Mutations at the interface between a nanobody and a RidA family protein

The surface covered by the binder lay almost entirely in the loops of the target, a RidA family protein from Vibrionaceae. It combined a stretch rich in threonine, aspartate and leucine with nearby aromatic side chains and a glutamate on a strand. All structures and outcomes described here were computed predictions, not laboratory measurements.

The target sequence was: MIKTISPMGRYSKAKIVNGTVYLCGQFSTDLTLDVKGQSDNTFAQVDALLAECGVDKSKILSIMVHLNDIANDYAAFNEAYDAWIAGDEAPVRTCVEAKMFSEQCLVELTIIATQE

The starting nanobody sequence was: EVQLVESGGGLVQPGGSLRLSCAASGVTFGDNSMGWFRQAPGKGREFVATHSIIDDGSRTNYADSVKGRFTISRDNAGNSVYLQMNSLRAEDTAVYYCLFQEFDPEDREDIRLYWGQGTQVTVSS

Folding the sequences together gives this model.
């Protein structure tokens, strides 16, 4: 019924139920990068995890975007985002400001996708 | 415990050059990123450059405002990073901070991120 991808103790990397894919919060592995670098790294992490779930970014339904500093980083994030999503039908999206677990974490994504 | 020692700041005329150094000690893992952020008076810290060593290679990234003028490099034997700053301008005046992150390959959520204490660069005629 419910499939679990990579349980990690406190959280699972993904859950799949009734054709819907839920990912854990996605952020850059390298927090020394600027917002463009952290965005690109985050998108690569998303691509890898979706592939592990048997889908790809064309199957994303919803993205909640969390930015540490939306006033300064919104434009640069969107430039990276637009390049990543190009060629696919865009998912529904919310973009908000949030304090993440570290001040150096500039971007975190919450993603829901479908198996179709 | 990781410790960072920065050096190389100073006063220089516009068009001049400086080289900043940052040495990390107490490092546990071979995969890491070292870089530079700067903070001008009354402003937030801004990204300057980073040099990452992860798995199969190295990567460098630069802020657009410094591309072509600044070069980041590494000492292969020691965990040291250098920032060669050429063609300096008044707007480069800031405290420059070394930033270090090492990557635990077995625990992505063990964030090992460290800041240096800063070195002053002043570009003034």
């Amino acid at each position: 019924m419910i499939k679990t991808i990579s349980p990690m103790g406190r959280y699972s990397k993904a859950k799949i139920v009734n054709g819907t894919v839920y990912l854990c919060g996605q952020f850059s592995t390298d927090l020394t990068l600027d917002v463009k670098g952290q965005s690109d790294n985050t998108f690569a992490q998303v691509d890898a995890l979706l592939a592990e779930c048997g889908v790809d970014k064309s199957k994303i339904l919803s993205i909640m975007v969390h930015l540490n500093d939306i006033a300064n980083d919104y434009a640069a994030f969107n430039e990276a985002y637009d390049a990543w999503i190009a060629g696919d039908e865009a998912p529904v999206r919310t973009c908000v400001e949030a304090k993440m677990f570290s001040e150096q974490c500039l971007v975190e994504l919450t993603i829901i996708a479908t198996q179709e | 415990e990781v410790q960072l020692v920065e050096s190389g700041g100073g006063l220089v005329q516009p068009g001049g050059s400086l080289r900043l150094s940052c040495a990390a000690s107490g490092v546990t893992f071979g995969d890491n990123s070292m870089g530079w952020f700067r903070q001008a008076p009354g402003k937030g810290r801004e990204f300057v450059a980073t040099h990452s060593i992860i798995d199969d290679g190295s990567r460098t990234n630069y802020a657009d405002s410094v591309k072509g003028r600044f070069t980041i490099s590494r000492d292969n034997a020691g965990n040291s990073v250098y920032l060669q700053m050429n063609s300096l301008r008044a707007e480069d005046t800031a405290v420059y901070y070394c930033l270090f992150q090492e990557f635990d390959p077995e625990d992505r959520e063990d964030i090992r991120l460290y800041w240096g204490q800063g070195t002053q660069v002043t570009v003034s005629s």

Residues were numbered sequentially along each chain, without an antibody scheme. At the start, binder Ser33 and Ser52 hydrogen bonded to target Asp30, and binder Thr50 to target Thr32. The binder's framework residues Phe37, Phe47 and Trp115 rested against target Thr32, the Leu33 and Asp34 pair, and Gln104, respectively. Its third complementarity-determining region (CDR3) ran along target Thr29 to Thr32 and also reached Tyr11, Phe101 and Gln104.

The first trial put valine in place of binder Pro105, a CDR3 residue with no steady target contact. This variant was predicted to gain affinity and became the best design so far. Valine made no steady contact either, but binder Arg108 now lay against target Tyr11 and Phe27 and hydrogen bonded to the Gly25 backbone, while binder Glu109 lost its hydrogen bond to Tyr11. Removing proline's backbone constraint may have let the loop settle differently.

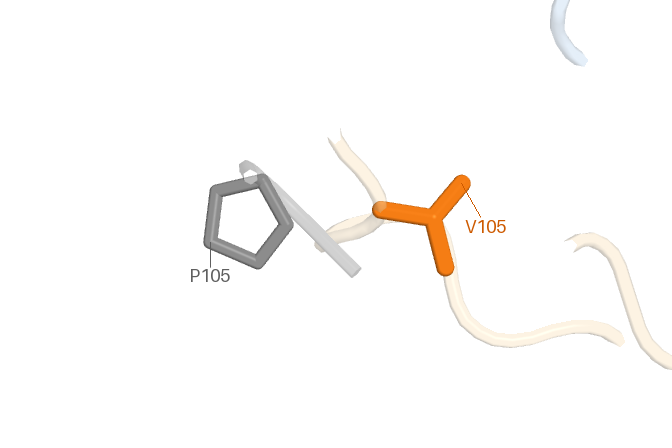
Valine in place of binder Pro105, with the old side chain gray and the new one orange; target residues, blue in close-ups, were too distant to be drawn. These views use one predicted model apiece and draw its polar contacts as dashes; only those that persist from model to model count as bonds in the text.

The second trial put phenylalanine in place of binder Ser33 in CDR1 and glutamine in place of Arg108. The serine had bonded to target Asp30 and touched Thr32; the arginine, besides the contacts just described, had formed a salt bridge with target Glu108. In the prediction, the pair appeared to impair binding severely. No reliable pose emerged, so crowding by the ring and loss of the positive charge both remained possible causes.

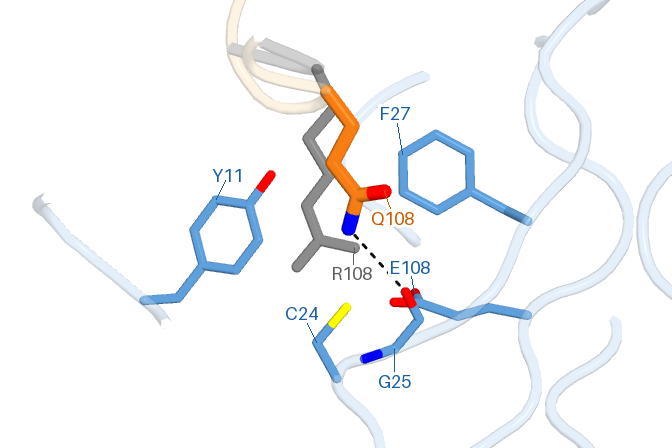
Glutamine in place of binder Arg108, with target Tyr11, Gly25, Phe27 and Glu108.

The third trial placed alanine at binder Glu106, which had grazed target Met8, and serine at binder Ile111, which had rested on target Phe27. Predicted affinity was far lower than for the best design so far. Alanine made no steady contact and serine only brushed target Phe101. Binder Gln101 and Phe103 gained contacts, but binder Leu99 parted from target Gln104, and Arg108 from target Tyr11. A small polar residue probably suited the aromatic patch poorly, although neither CDR3 mutation was tested alone.

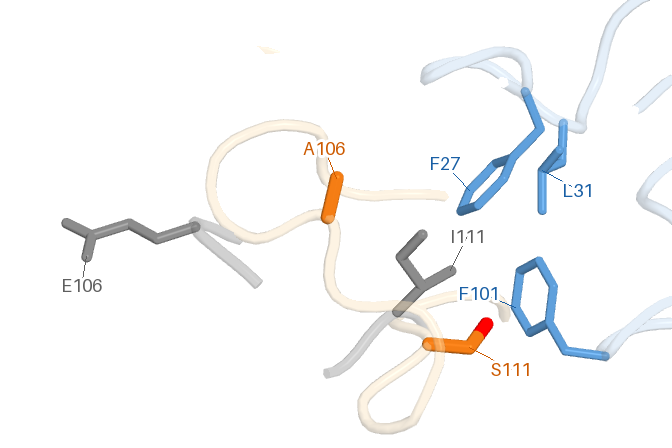
Serine in place of binder Ile111 and alanine in place of Glu106, with target Phe27, Leu31 and Phe101.

The fourth trial put isoleucine in place of both Gln101 and Arg108 in the binder's CDR3. The glutamine had hydrogen bonded to the backbone of target Thr29 and Leu31 and touched Asp30, while the arginine had engaged target Tyr11, Gly25, Phe27 and Glu108. The variant was expected to associate far less readily. Its position on the target was uncertain, plausibly because isoleucine side chains can form neither hydrogen bonds nor salt bridges.

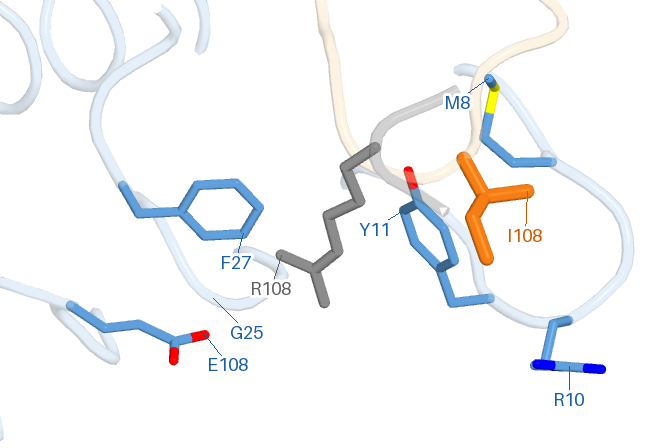
Isoleucine in place of binder Arg108, with target Tyr11, Gly25, Phe27 and Glu108.

The fifth trial put arginine in place of binder Gly30 in CDR1 and threonine in place of Val105; neither had touched the target steadily. Together the changes decreased predicted affinity. The new residues also lacked steady contacts, yet binder Arg108 lost its packing with target Tyr11 and its salt bridge, and binder Ile111 left target Phe27. This suggested an indirect shift of CDR3, which either mutation could have caused.

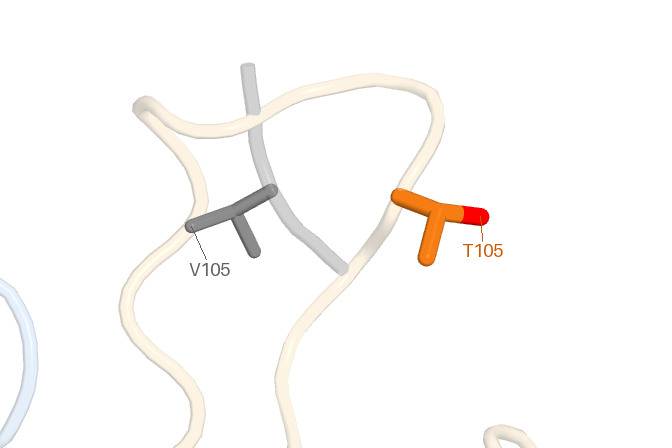
Threonine in place of binder Val105, with the old binder laid onto the new pose and no target residue near enough to draw.

The sixth trial put isoleucine in place of binder Thr50, the CDR2 residue hydrogen bonded to target Thr32. The variant was predicted to lose much of its affinity, and no dependable complex was obtained. Both side chains branch at the same carbon, so the missing hydroxyl or the added bulk was the likely cause.

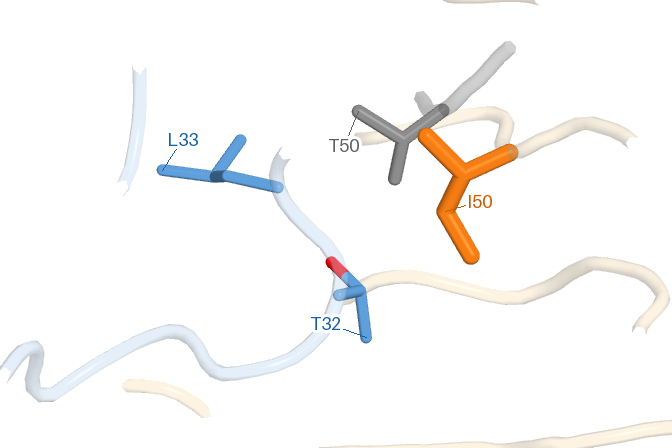
Isoleucine in place of binder Thr50, with target Thr32 and Leu33.

The seventh trial put phenylalanine in place of binder Leu99, which had lain against target Thr32 and Gln104 at the base of CDR3. The mutation appeared to impair modelled binding greatly. The ring kept only Thr32. Binder Gln101 gained a hydrogen bond to target Asp30 and binder Ile111 reached target Thr29, but binder Ser33 lost both Asp30 and Thr32, and binder Phe47 left target Leu33. The larger side chain may have displaced this target loop.

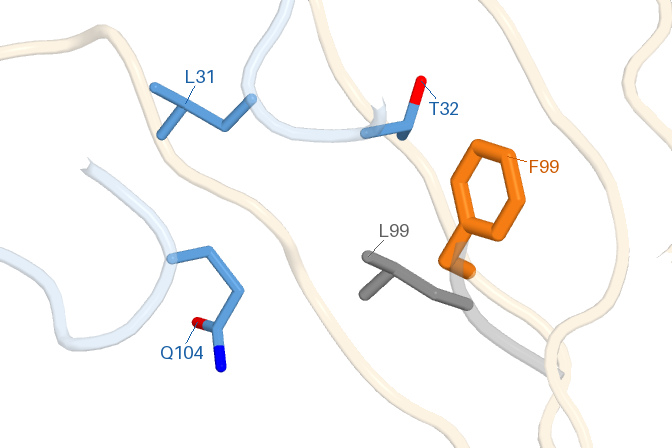
Phenylalanine in place of binder Leu99, with target Leu31, Thr32 and Gln104.

The eighth trial put lysine in place of binder Asp107, a CDR3 residue hydrogen bonded to target Tyr11. Computed affinity was lower than for the best design so far. Lysine merely grazed target Met8, and although binder Thr50 gained packing with target Thr32 and Leu33, binder Arg108 lost its contact with Tyr11. Disturbance of the neighboring arginine, perhaps through charge repulsion, was a plausible reason.

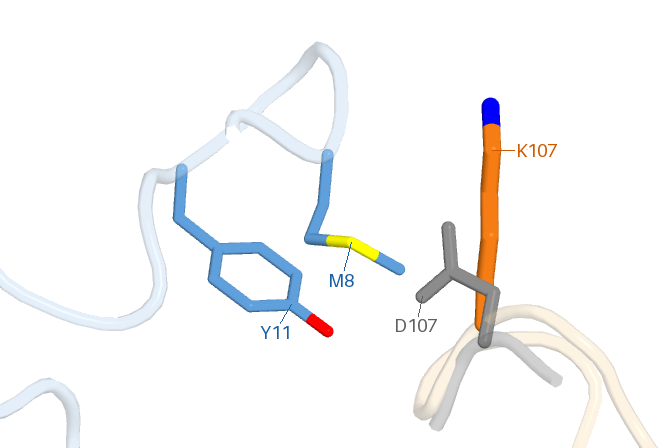
Lysine in place of binder Asp107, with target Met8 and Tyr11.

The ninth trial put glutamate in place of binder Leu113, which had rested on target Leu31 and Gln104 late in CDR3. The variant was predicted to associate much less readily and could not be placed with confidence. Burying a carboxylate beside a leucine would probably cost hydration while giving up nonpolar packing.

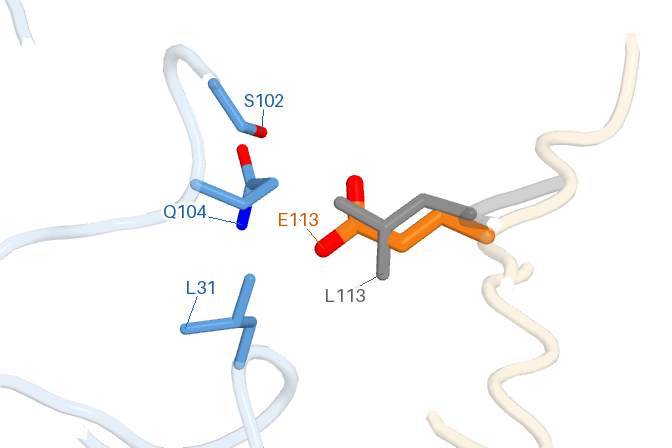
Glutamate in place of binder Leu113, laid onto the earlier design's pose, with target Leu31, Ser102 and Gln104.

The tenth trial put glutamine in place of binder Asp107, the hydrogen-bond partner of target Tyr11. The change left predicted affinity about the same and was not carried forward. Glutamine bonded instead to the backbone of target Met8, suggesting that one polar contact could replace another and that a negative charge was dispensable here.

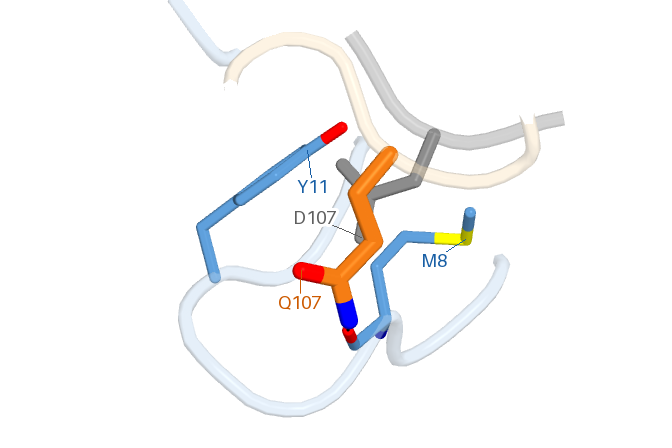
Glutamine in place of binder Asp107, with target Met8 and Tyr11.

The eleventh trial put alanine in place of binder Ser33 and serine in place of Leu99. Both had touched target Thr32, with the serine also bonding to Asp30 and the leucine meeting Gln104. The variant suffered a large predicted loss of affinity and yielded no trustworthy pose. Loss of the original hydroxyl, of the leucine's packing, or of both may have loosened the hold on this loop.

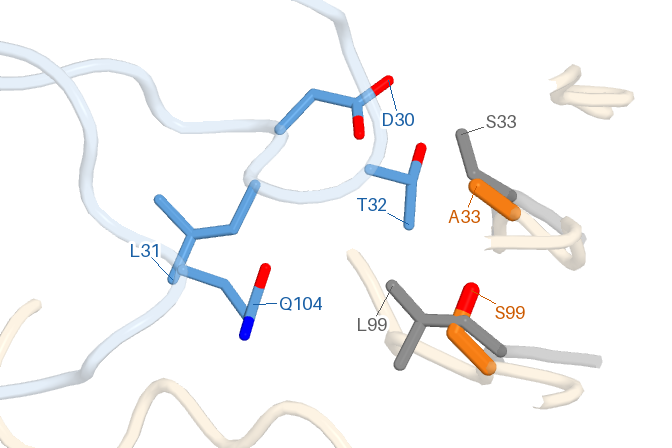
Alanine in place of binder Ser33 and serine in place of Leu99, with target Asp30, Leu31, Thr32 and Gln104.

The twelfth trial put asparagine in place of binder Asp55, a CDR2 residue without steady contact, and leucine in place of Phe103, which had lain against target Asp30. The pair appeared to improve modelled binding, and both joined Val105 in the best design so far. Leucine still touched Asp30 and asparagine made no steady contact, so the contacts did not explain the gain. Less negative charge facing an acidic surface, or a better fit for leucine, might have contributed.

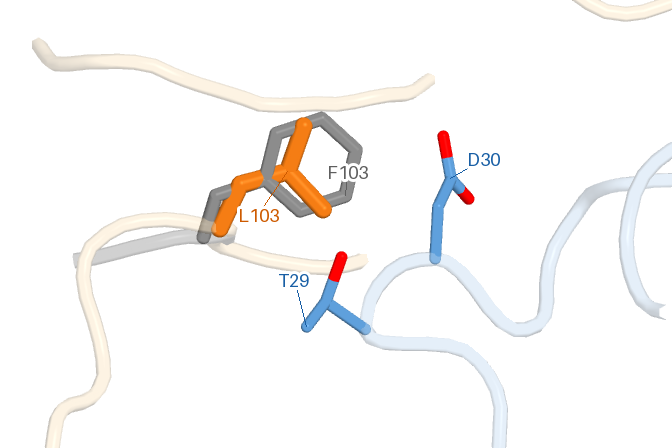
Leucine in place of binder Phe103, with target Thr29 and Asp30.

The thirteenth trial put alanine in place of binder Leu103 and Leu113, the former having touched target Asp30 and the latter Leu31 and Gln104. Predicted affinity fell far below that of the best design so far, and the pose was unresolved. Methyl groups were probably too short to preserve the packing, though the two effects could not be separated.

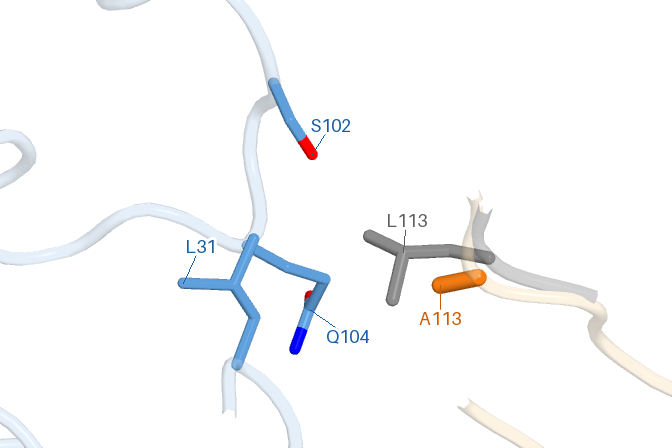
Alanine in place of binder Leu113, laid onto the earlier design's pose, with target Leu31, Ser102 and Gln104.

The fourteenth trial put glutamine in place of binder Leu99 and tyrosine in place of Arg108. The leucine had touched target Thr32 and Gln104, and the arginine target Tyr11, Gly25, Phe27 and Glu108. The variant was expected to associate far less readily. Glutamine retained only Thr32. Tyrosine lay among target Tyr11, Phe27 and Phe101 but made neither the backbone hydrogen bond nor the salt bridge. Aromatic packing apparently could not offset the combined losses.

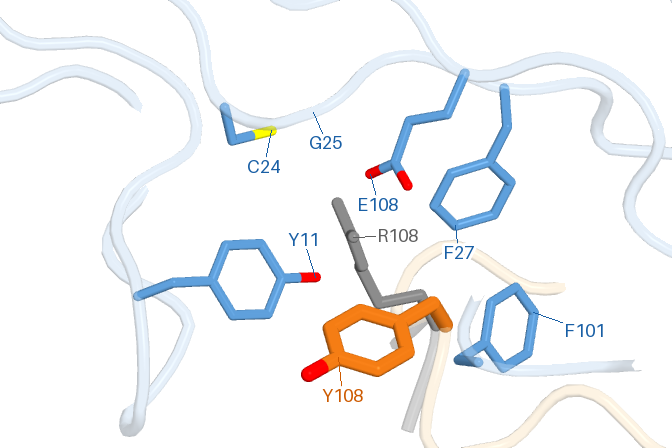
Tyrosine in place of binder Arg108, with target Tyr11, Gly25, Phe27, Phe101 and Glu108.

The fifteenth trial put isoleucine in place of binder Leu103, which had touched target Asp30, and tyrosine in place of binder Ile111, which had met target Phe27 and Phe101. The changes sharply decreased computed affinity. Isoleucine kept Asp30, tyrosine kept Phe101 but exchanged Phe27 for Leu31, and binder Thr50 gained contact with target Leu33. The ring may have fitted the aromatic patch poorly, although altered branching at binder position 103 could also have mattered.

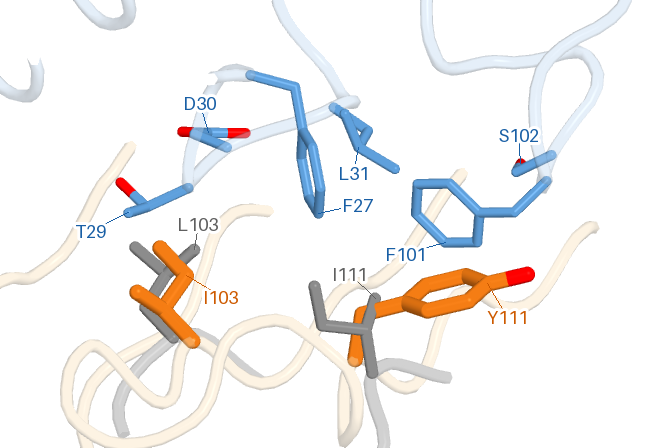
Tyrosine in place of binder Ile111 and isoleucine in place of Leu103, with target Phe27, Asp30, Leu31 and Phe101.

The sixteenth trial put tyrosine in place of binder Asp107, which by then rested against target Met8. The variant was predicted to lose a great deal of affinity. Tyrosine kept that contact, and binder Asn61 and Ile111 reached target Leu33 and Leu31, respectively, but binder Leu99 lost target Gln104 and binder Arg108 lost target Tyr11. Like lysine, the bulky ring may have unsettled the adjacent arginine.

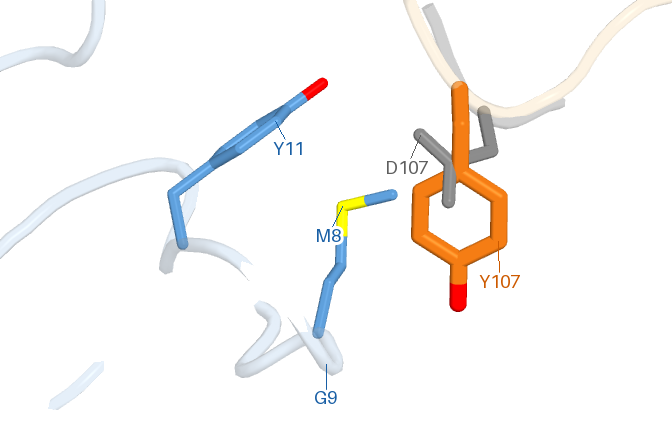
Tyrosine in place of binder Asp107, with target Met8, Gly9 and Tyr11.

The best design overall came from the twelfth trial and carried Asn55, Leu103 and Val105. Its interface was modelled with confidence, and its predicted binding was far better than that of the starting nanobody.

Its sequence was: EVQLVESGGGLVQPGGSLRLSCAASGVTFGDNSMGWFRQAPGKGREFVATHSIINDGSRTNYADSVKGRFTISRDNAGNSVYLQMNSLRAEDTAVYYCLFQELDVEDREDIRLYWGQGTQVTVSS

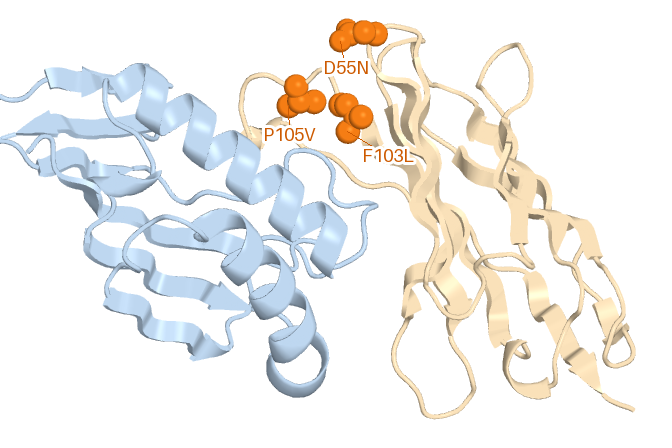
The whole final complex, with the target pale blue, the binder pale orange and the side chains that differed from the start as orange spheres.

Taken together, the predictions favored a binder that met the target loop from Thr29 to Asp34 with small hydroxyl side chains at binder positions 33, 50 and 52 and a backbone-bonding glutamine at 101, supported by the framework aromatics. Around these they favored leucines at 99, 103 and 113, and isoleucine at 111 against target Phe27 and Phe101. Arginine suited binder position 108, combining packing against aromatic rings with a backbone hydrogen bond and a salt bridge to target Glu108, while binder Glu109 paired with target Arg10. Within the same binder loop, valine was favored at 105, and aspartate or glutamine at 107.

Single mutations argued against aromatic bulk at binder positions 99 and 107, lysine at 107, a larger nonpolar residue at 50 and a negative charge at 113. The preferences at 33, 101, 103, 108 and 111 rested on paired mutations and were less certain, while Ser52, Glu109 and the framework aromatics were never varied.